# Design review: a minibinder for a Photobacterium globin

Target globin sequence: MDTQEVFNNSYQRCLRDPQFFYTFYDIFWQKDDKFRQMFANTDMSKQIKMLKLSIVMLMLSTTSKESRELFNNYAERHGPGGLNVAPLDFDIWLDSLLETVAQTDPLYNDNIDTAWRHCFANGLAMMKAACDAKTAHRPLYEI

Starting binder, 84 residues: MKTELQLAAELLALAEKIYKNMGLKDEDLKDEIVDFILDYVDEPEGSESSREALRKALDKLKYLAKNNEAMREYLEEFEEEFDQ

This is the structural model for those sequences.
Amino acid sequence: MDTQEVFNNSYQRCLRDPQFFYTFYDIFWQKDDKFRQMFANTDMSKQIKMLKLSIVMLMLSTTSKESRELFNNYAERHGPGGLNVAPLDFDIWLDSLLETVAQTDPLYNDNIDTAWRHCFANGLAMMKAACDAKTAHRPLYEI
Amino acid sequence: MKTELQLAAELLALAEKIYKNMGLKDEDLKDEIVDFILDYVDEPEGSESSREALRKALDKLKYLAKNNEAMREYLEEFEEEFDQ
């Protein structure tokens, strides 16, 4: 069974749990209070839509400048969570997602963990590179 | 065979390509299209409601691109994959 098939089967099992996306935010918010504050004025339905959009955008190597602009524009209109976060915040996001999968997927194992991480690898690398390129055009001092 | 998430990601990228290439500025309509795509990935794979949501997004994009042959051809290629 290839990596994409392992991931998709796991994702479909997780979707059967109506708490899957809520569990993600529980875990994610506990990593750092700044993440809870980012969403303090956004209702849960919008937060869940933003999570789903992030999954779609990061899963495939379709994370272009245009796709990132669409995500940021949507997030600004419907809640905080624009891509002004540090590259390490993307790693915390993925770790929180995999902790959620571990709690939700009854078949969870190291192969499933690897499949999820593999499917997001290119998207996360592109998002981190876009953050570094944005910073590279700044003056020599940092704010 | 492409998964539900792969089809959603392709249509999202195609929506951005259409908006940029045709200079479209209606952000509320773009948000509506994104919402239909997200509704698609929220449903059990292959369900009637899942397919209806994606069809709504696709139909709106086809209307926007109707006078642009290149963009229309991209949407027709996507539609063939979706209809499999």
């Amino acid at each position: 069974m290839d990596t994409q098939e392992v991931f998709n089967n796991s994702y479909q099992r997780c979707l059967r749990d109506p708490q899957f996306f809520y569990t993600f935010y529980d875990i994610f918010w506990q990593k750092d209070d700044k993440f809870r504050q980012m969403f303090a004025n956004t209702d849960m339905s919008k937060q869940i839509k933003m999570l789903k959009l992030s999954i779609v955008m990061l899963m495939l190597s379709t994370t272009s400048k245009e796709s990132r602009e669409l995500f940021n524009n949507y997030a600004e209109r419907h809640g905080p969570g624009g891509l002004n976060v540090a590259p390490l915040d993307f790693d915390i996001w993925l770790d929180s997602l995999l902790e959620t999968v571990a709690q939700t997927d009854p078949l969870y194992n190291d192969n499933i963990d690897t499949a999820w991480r593999h499917c997001f690898a290119n998207g996360l690398a592109m998002m981190k590179a876009a953050c570094d390129a944005k910073t590279a055009h700044r003056p020599l001092y940092e704010i | 065979m492409k998964t539900e998430l792969q089809l959603a990601a392709e249509l999202l990228a195609l929506a951005e390509k259409i908006y940029k290439n045709m200079g479209l500025k209606d952000e509320d309509l773009k948000d509506e299209i994104v919402d239909f795509i997200l509704d698609y990935v929220d449903e059990p794979e292959g369900s009637e409601s899942s397919r209806e949501a994606l069809r709504k997004a696709l139909d709106k994009l086809k209307y926007l691109a109707k006078n642009n042959e290149a963009m229309r051809e991209y949407l027709e290629e996507f539609e063939e994959e979706f209809d499999q």

The binder meets the globin mainly through its first two helices. On helix 1, L5, A9 and L12 cover a hydrophobic surface formed by target F7, Y11, M59, L60 and L70. Helix 2 adds nonpolar contacts through V34, L38 and V41, while its D31, D35 and D42 pair with target R77, K49 and K52, respectively.

All structures and binding effects here are computed and would need confirming by experiment. Swaps name binder residues, and each round is compared with the reference, the best design so far.

## 1. E16M/V34Y

E16M/V34Y reduces predicted binding. On helix 1, methionine keeps the glutamate's contact with target L70 and trades target E66 for M57. On helix 2, V34 rests against target L70 and Y74, whereas tyrosine finds no lasting partner. The ring may fit poorly, though either swap could be responsible.

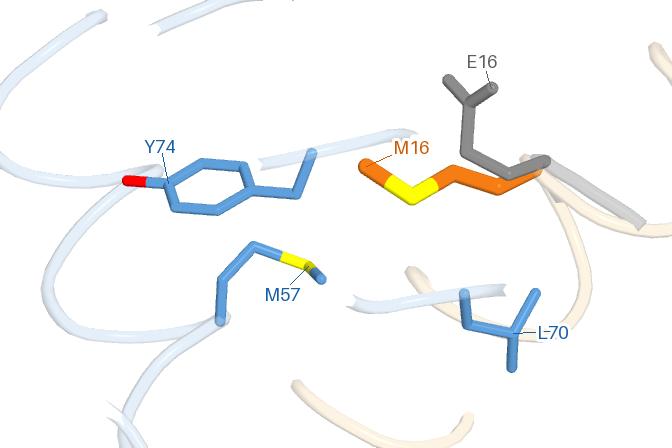
E16M near target M57, L70 and Y74, with the old binder laid onto the new pose (old side chain gray, new orange, target blue). The close-ups each come from a single predicted structure, whose polar contacts are dashed; some don't hold up in repeat predictions, and the text doesn't count them.

## 2. A8E/D35E

A8E/D35E is predicted to destabilize the complex severely. In the reference, A8 on helix 1 grazes target V56, and D35 bonds to target K49 and Y74. The variant cannot be placed reliably, so its contacts are unknown. A charge beside a nonpolar surface and an overlong acid are both possible causes.

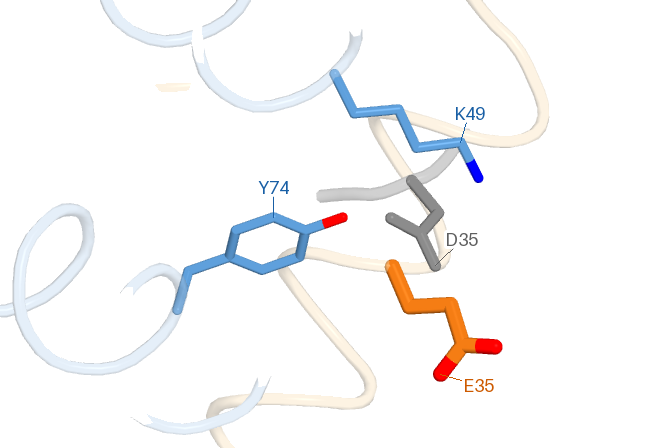
D35E with target K49 and Y74, the variant overlaid on the earlier pose.

## 3. L38Y

With L38Y, predicted binding is greatly reduced. This helix 2 leucine nestles among target K49, K52 and L53, and the tyrosine variant has no dependable binding position. Lysine stems and a leucine offer a nonpolar seat that probably cannot accommodate a larger ring with a polar tip.

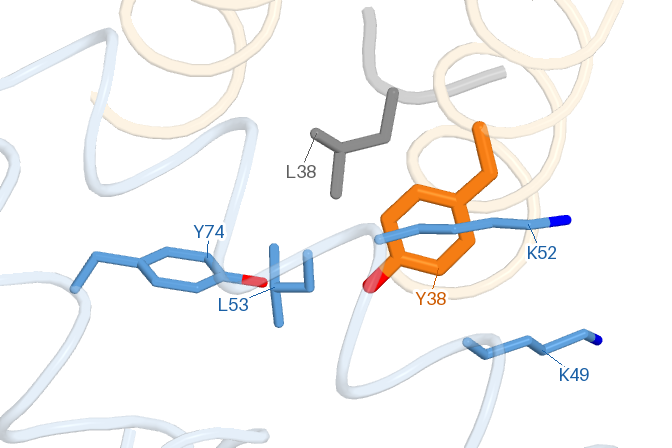
L38Y among target K49, K52, L53 and Y74.

## 4. Y74K

Y74K improves predicted binding and enters the reference. Binder position 74 lies on helix 4, where neither tyrosine nor lysine touches the target consistently. The contacts do not explain the gain.

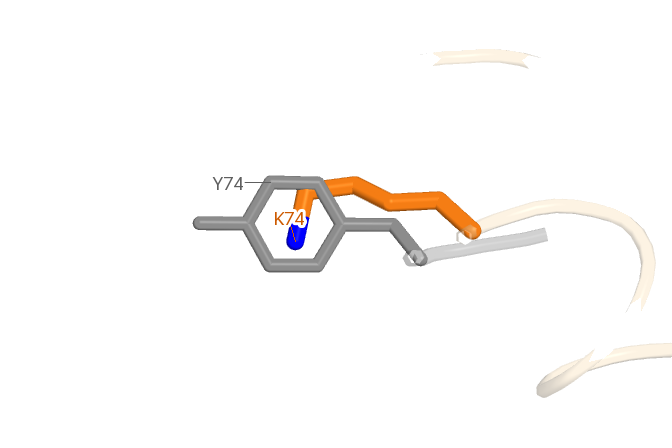
Binder Y74K, with no target residue near enough to draw.

## 5. L5S/V41M

L5S/V41M is predicted to be very harmful. L5 lies against target F7, Y11 and M59, but serine retains only M59. Methionine at 41 stays against target V56 and touches Y11 in place of a backbone hydrogen bond to it. Binder E45 also loses its backbone bond to target Q12. Stripping hydrophobic cover from the aromatic patch is a plausible cost, although the swaps are not separated.

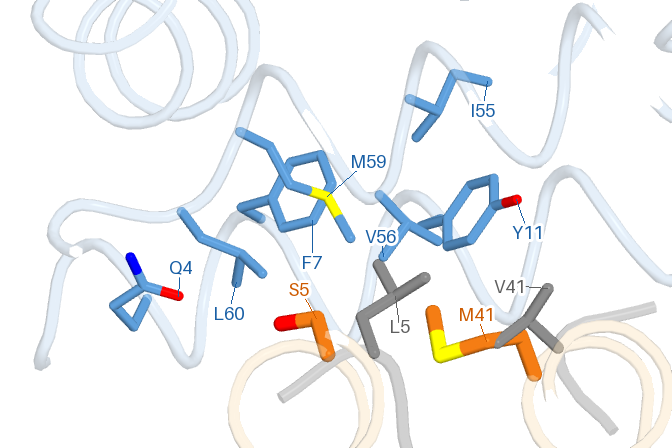
L5S/V41M with target residues including F7, Y11, V56 and M59.

## 6. E27Y/D35G

Predicted binding is sharply reduced by E27Y/D35G, both on helix 2. E27 leans on target R77, while D35 forms a salt bridge with target K49 and a hydrogen bond with target Y74. Neither replacement holds a contact. Besides removing those polar links, glycine may loosen the helix.

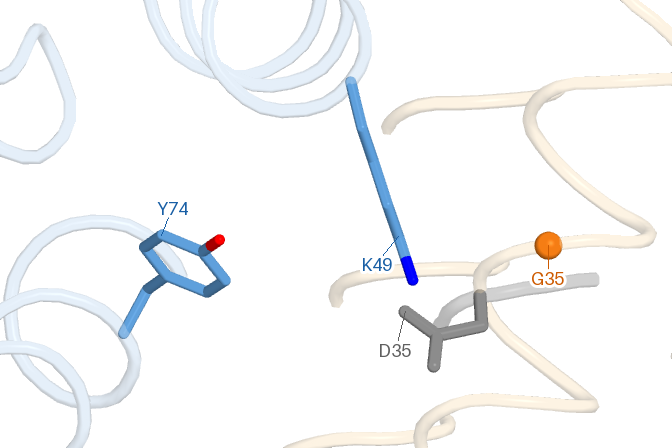
D35G beside target K49 and Y74.

## 7. D42V

D42V is predicted to destabilize the complex strongly. The aspartate lies against target K52 and pairs with its charge, whereas valine only brushes target L15. Binder L38 also loses contact with target K49. This lone swap suggests that the charge pair helps anchor the end of helix 2.

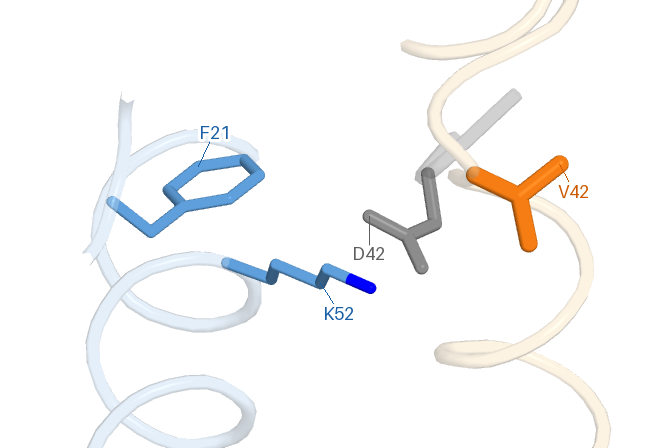
D42V with target F21 and K52.

## 8. V34E/D42E

V34E/D42E is predicted to stabilize the complex, and both swaps carry forward. Position 34 leaves target L70 and Y74 for K49 and L53, forming a salt bridge with the lysine. E42 preserves the bridge to target K52 and also reaches L15.

Binder D31 gains a salt bridge and backbone hydrogen bond to target K49, and V41 gains a backbone bond to target Q12, while E45 releases target N8 and Q12. Helix 2 appears to match the target's lysines better, but neither swap can take the credit alone.

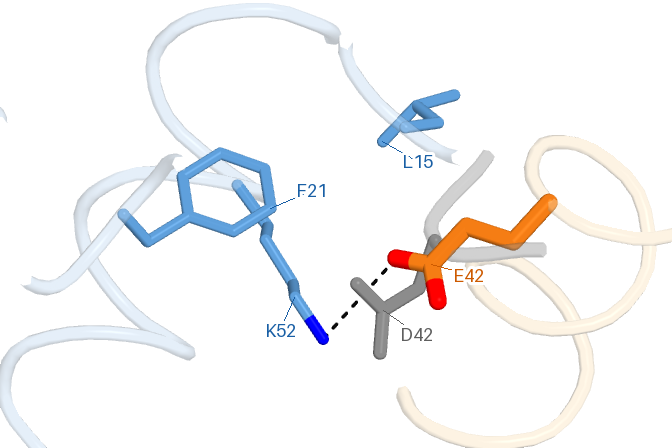
D42E with target L15, F21 and K52.

## 9. K20R

K20R leaves predicted binding essentially unchanged, so the reference stands. The helix 1 lysine rests on target N73, which arginine only skims, while binder K17 picks up target L70. Either basic side chain seems acceptable here.

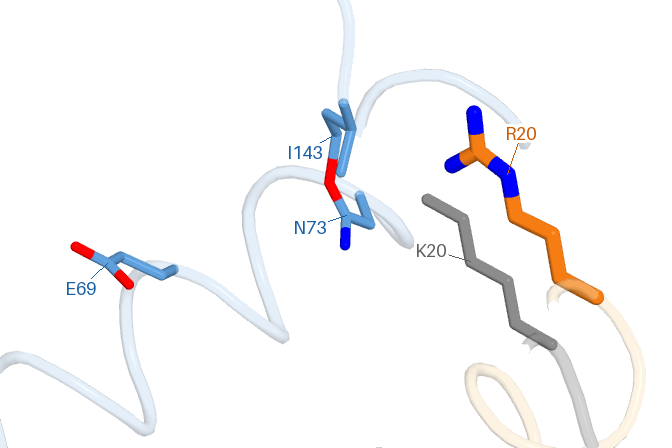
K20R near target E69, N73 and I143.

## 10. D31E/E43A

D31E/E43A is predicted to be harmless, but is not retained. E31 keeps the backbone hydrogen bond to target K49 without the salt bridge, and binder E34 loses its close fit against that lysine. Loop position 43 grazes target Q12 either way. A new bridge from binder K74 to target E66 may offset the losses.

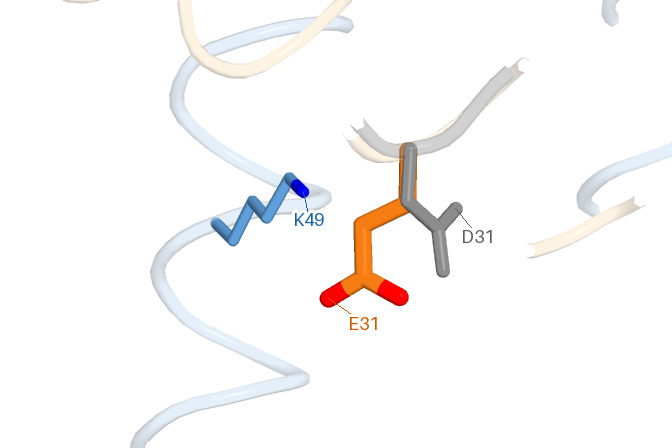
D31E beside target K49.

## 11. L5F/D35Y

L5F/D35Y greatly reduces predicted binding. Phenylalanine keeps target F7 and V56 and adds N8 and Y11, but gives up M59. Tyrosine lies against target K49 without the aspartate's salt bridge, and binder D31 loses its backbone bond to the same lysine. The missing charge, the added bulk or both could account for the drop.

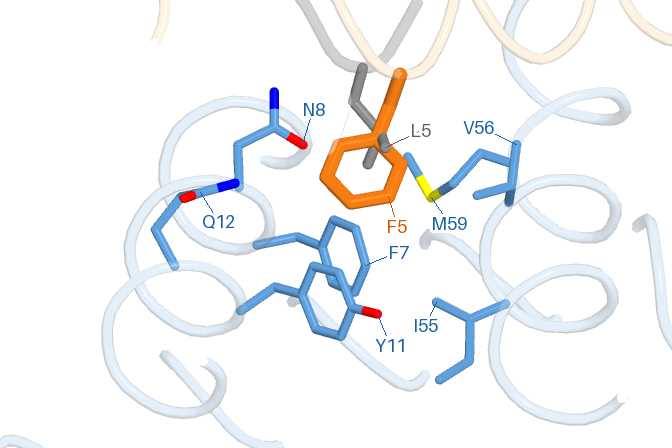
L5F with target residues including F7, N8, Y11, V56 and M59.

## 12. L12F/E42D

L12F/E42D is predicted to be highly harmful. L12 on helix 1 fits against target L53, V56 and M57, while phenylalanine makes no persistent contact. D42 still pairs with target K52 but loses the glutamate's snug fit against it and L15. Because aspartate serves in earlier references, the bulky ring is the likelier cause, though it is not tested alone.

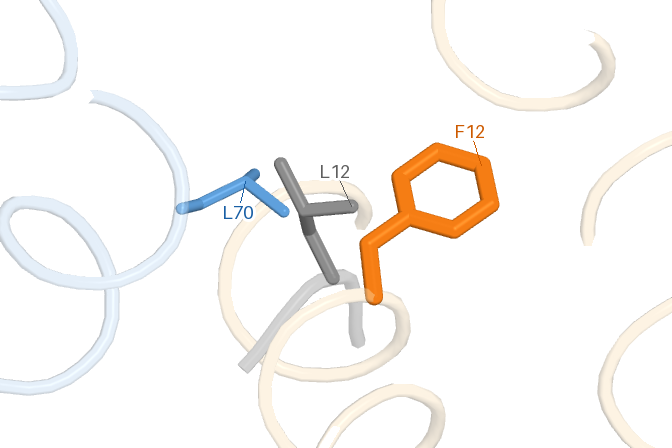
L12F and target L70, with the old binder overlaid on the new pose.

## 13. A8P/E42K

With A8P/E42K, predicted binding is steeply reduced. Proline, like alanine, only grazes target V56, but binder L12 loses its contact with that valine. K42 gives up the bridge to target K52 and merely brushes Q12 and L15. Proline may distort helix 1, and the reversed charge may be repelled by the target's lysine.

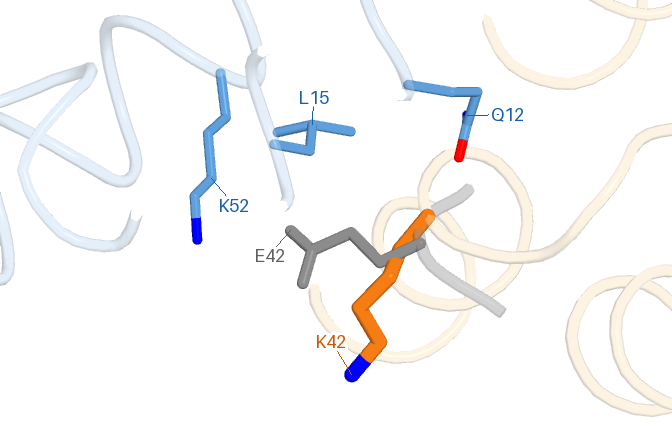
E42K near target Q12, L15 and K52.

## 14. V41K

V41K is predicted to destabilize the complex substantially. Valine sits against target Y11 and makes a backbone hydrogen bond to Q12, whereas lysine hardly reaches Q12. Binder E34 loses its packing against target L53, and E42 against target L15 and K52. New hydrogen bonds from binder E16 to target H78 and binder Y40 to target Q12 do not compensate. A long, charged side chain here seems to unseat helix 2.

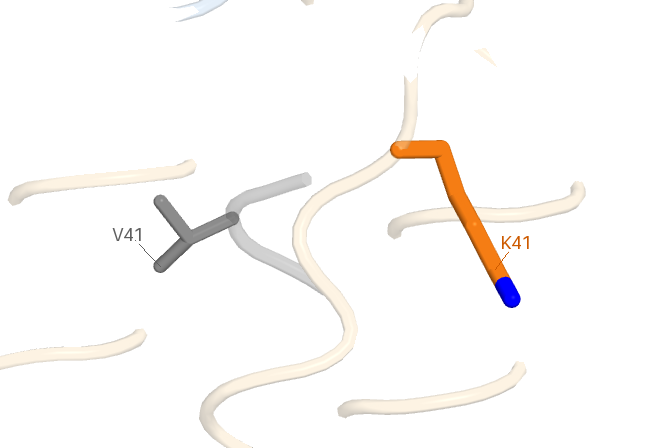
V41K with the old binder laid onto the new pose and no target residue close enough to show.

## 15. D28E/E52K

Predicted binding is about the same with D28E/E52K, and neither swap is kept. Position 28 on helix 2 and position 52 on helix 3 have no regular target partner before or after, which probably explains why even a charge reversal is tolerated.

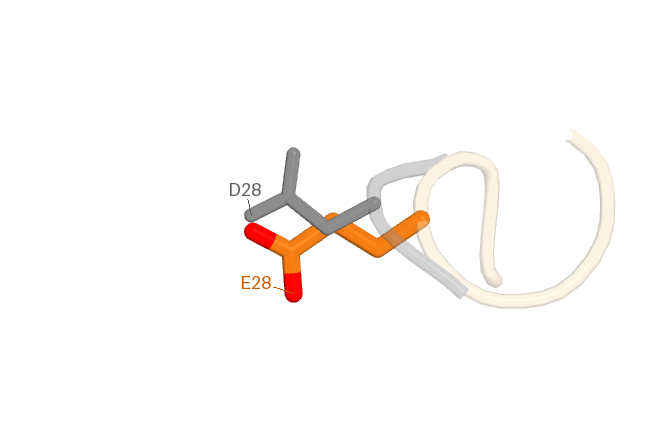
D28E, with no target residue within drawing range.

## 16. E4Q/L5I

E4Q/L5I is predicted to be helpful and becomes the reference. Glutamine lightly touches target N8 and Q12, where glutamate has no stable contact. Isoleucine keeps target F7, V56 and M59, adding Y11 and a backbone hydrogen bond to N8.

Nearby, binder T3 meets target E5, binder Q6 bonds to the backbone of target T62, and binder A9 reaches target M59. The differently branched side chain may seat helix 1 more closely, and removing an acid near target E5 could also contribute.

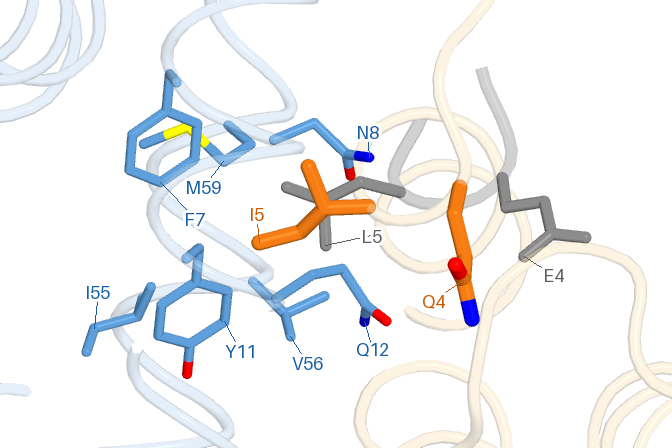
E4Q/L5I with target residues including F7, N8, Y11, Q12 and M59.

## 17. A13G/K20E

A13G/K20E makes little difference to predicted binding and is set aside. Alanine rests on target L60 and L70, while glycine only skims them and M57. Position 20 hydrogen bonds to target N73 with either charge. Fresh contacts from binder E10 to target L60 and S67, and from binder L14 to target L70, may make up for the missing methyl group. Binder K30 also no longer sits near the like charge of target R77.

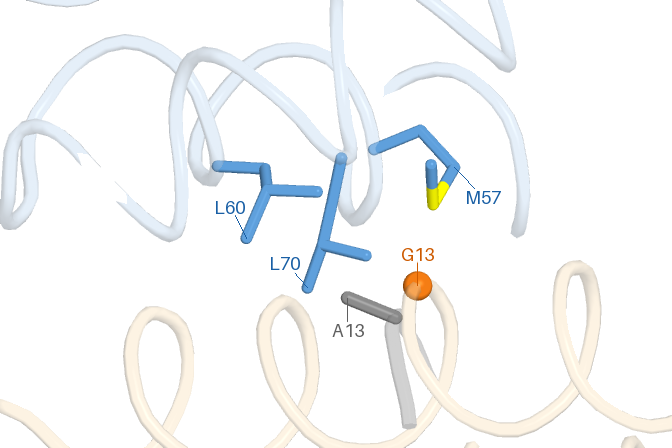
A13G near target M57, L60 and L70.

## 18. K20E/A70K

K20E/A70K is predicted to be neutral, leaving the reference in place. E20 exchanges the hydrogen bond to target N73 for a salt bridge with R77, and binder K30 is no longer close to that arginine. These changes may be balanced by binder E42 losing its packing against target K52. Binder position 70, on helix 4, stays out of the interface.

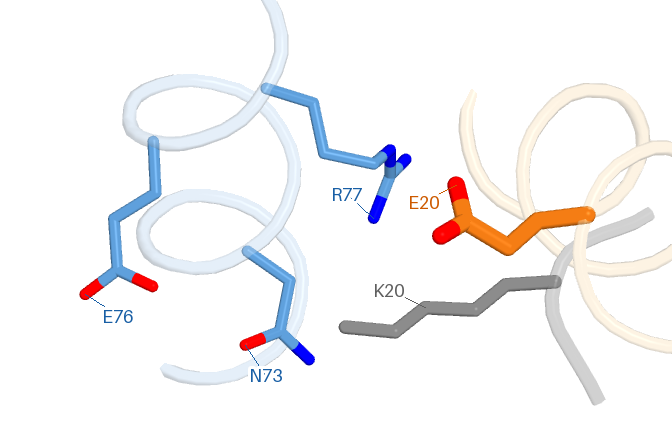
K20E with target N73, E76 and R77.

## The best design

The best design carries E4Q/L5I/V34E/D42E/Y74K, from rounds 4, 8 and 16. Its predicted binding is greatly improved over the start, and its interface is modelled with confidence.

Final sequence: MKTQIQLAAELLALAEKIYKNMGLKDEDLKDEIEDFILDYVEEPEGSESSREALRKALDKLKYLAKNNEAMREKLEEFEEEFDQ

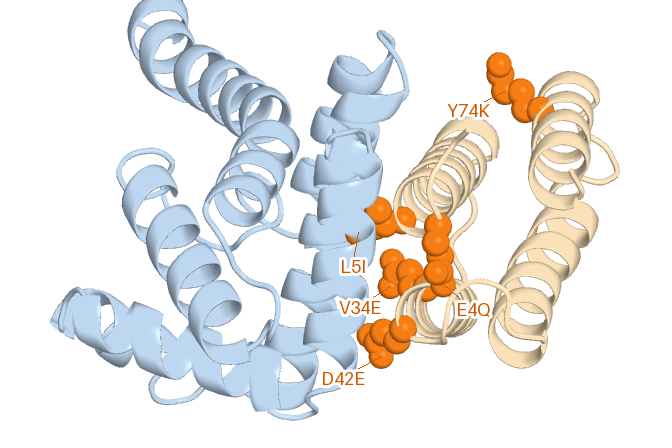
The final complex, with the target pale blue, the binder pale orange and the changed side chains as orange spheres.

## What this target wants

On helix 1, the predictions favor aliphatic side chains against the globin's hydrophobic surface. Binder I5 covers target F7, Y11, V56 and M59, and L12 meets target L53, V56 and M57, with A9 and A13 alongside. On helix 2, they favor leucine at 38 and valine at 41, where tyrosine and lysine, respectively, each greatly reduce predicted binding.

They also favor acids facing the target's lysines: binder E34 and D35 toward target K49, and E42 toward target K52. The evidence is clearest at 42, where the charge is removed in a lone swap. Every replacement of D35, even glutamate, fares much worse, but always alongside another swap.

Paired swaps likewise argue, less conclusively, against serine or phenylalanine at 5, glutamate or proline at 8, phenylalanine at 12 and tyrosine at 34. Binder positions 20, 28, 43, 52 and 70 appear tolerant, and lysine at 74 is favored for no evident reason. Overall, the predictions favor keeping the aliphatic contacts and the acidic face of helix 2, and avoiding aromatic replacements in either.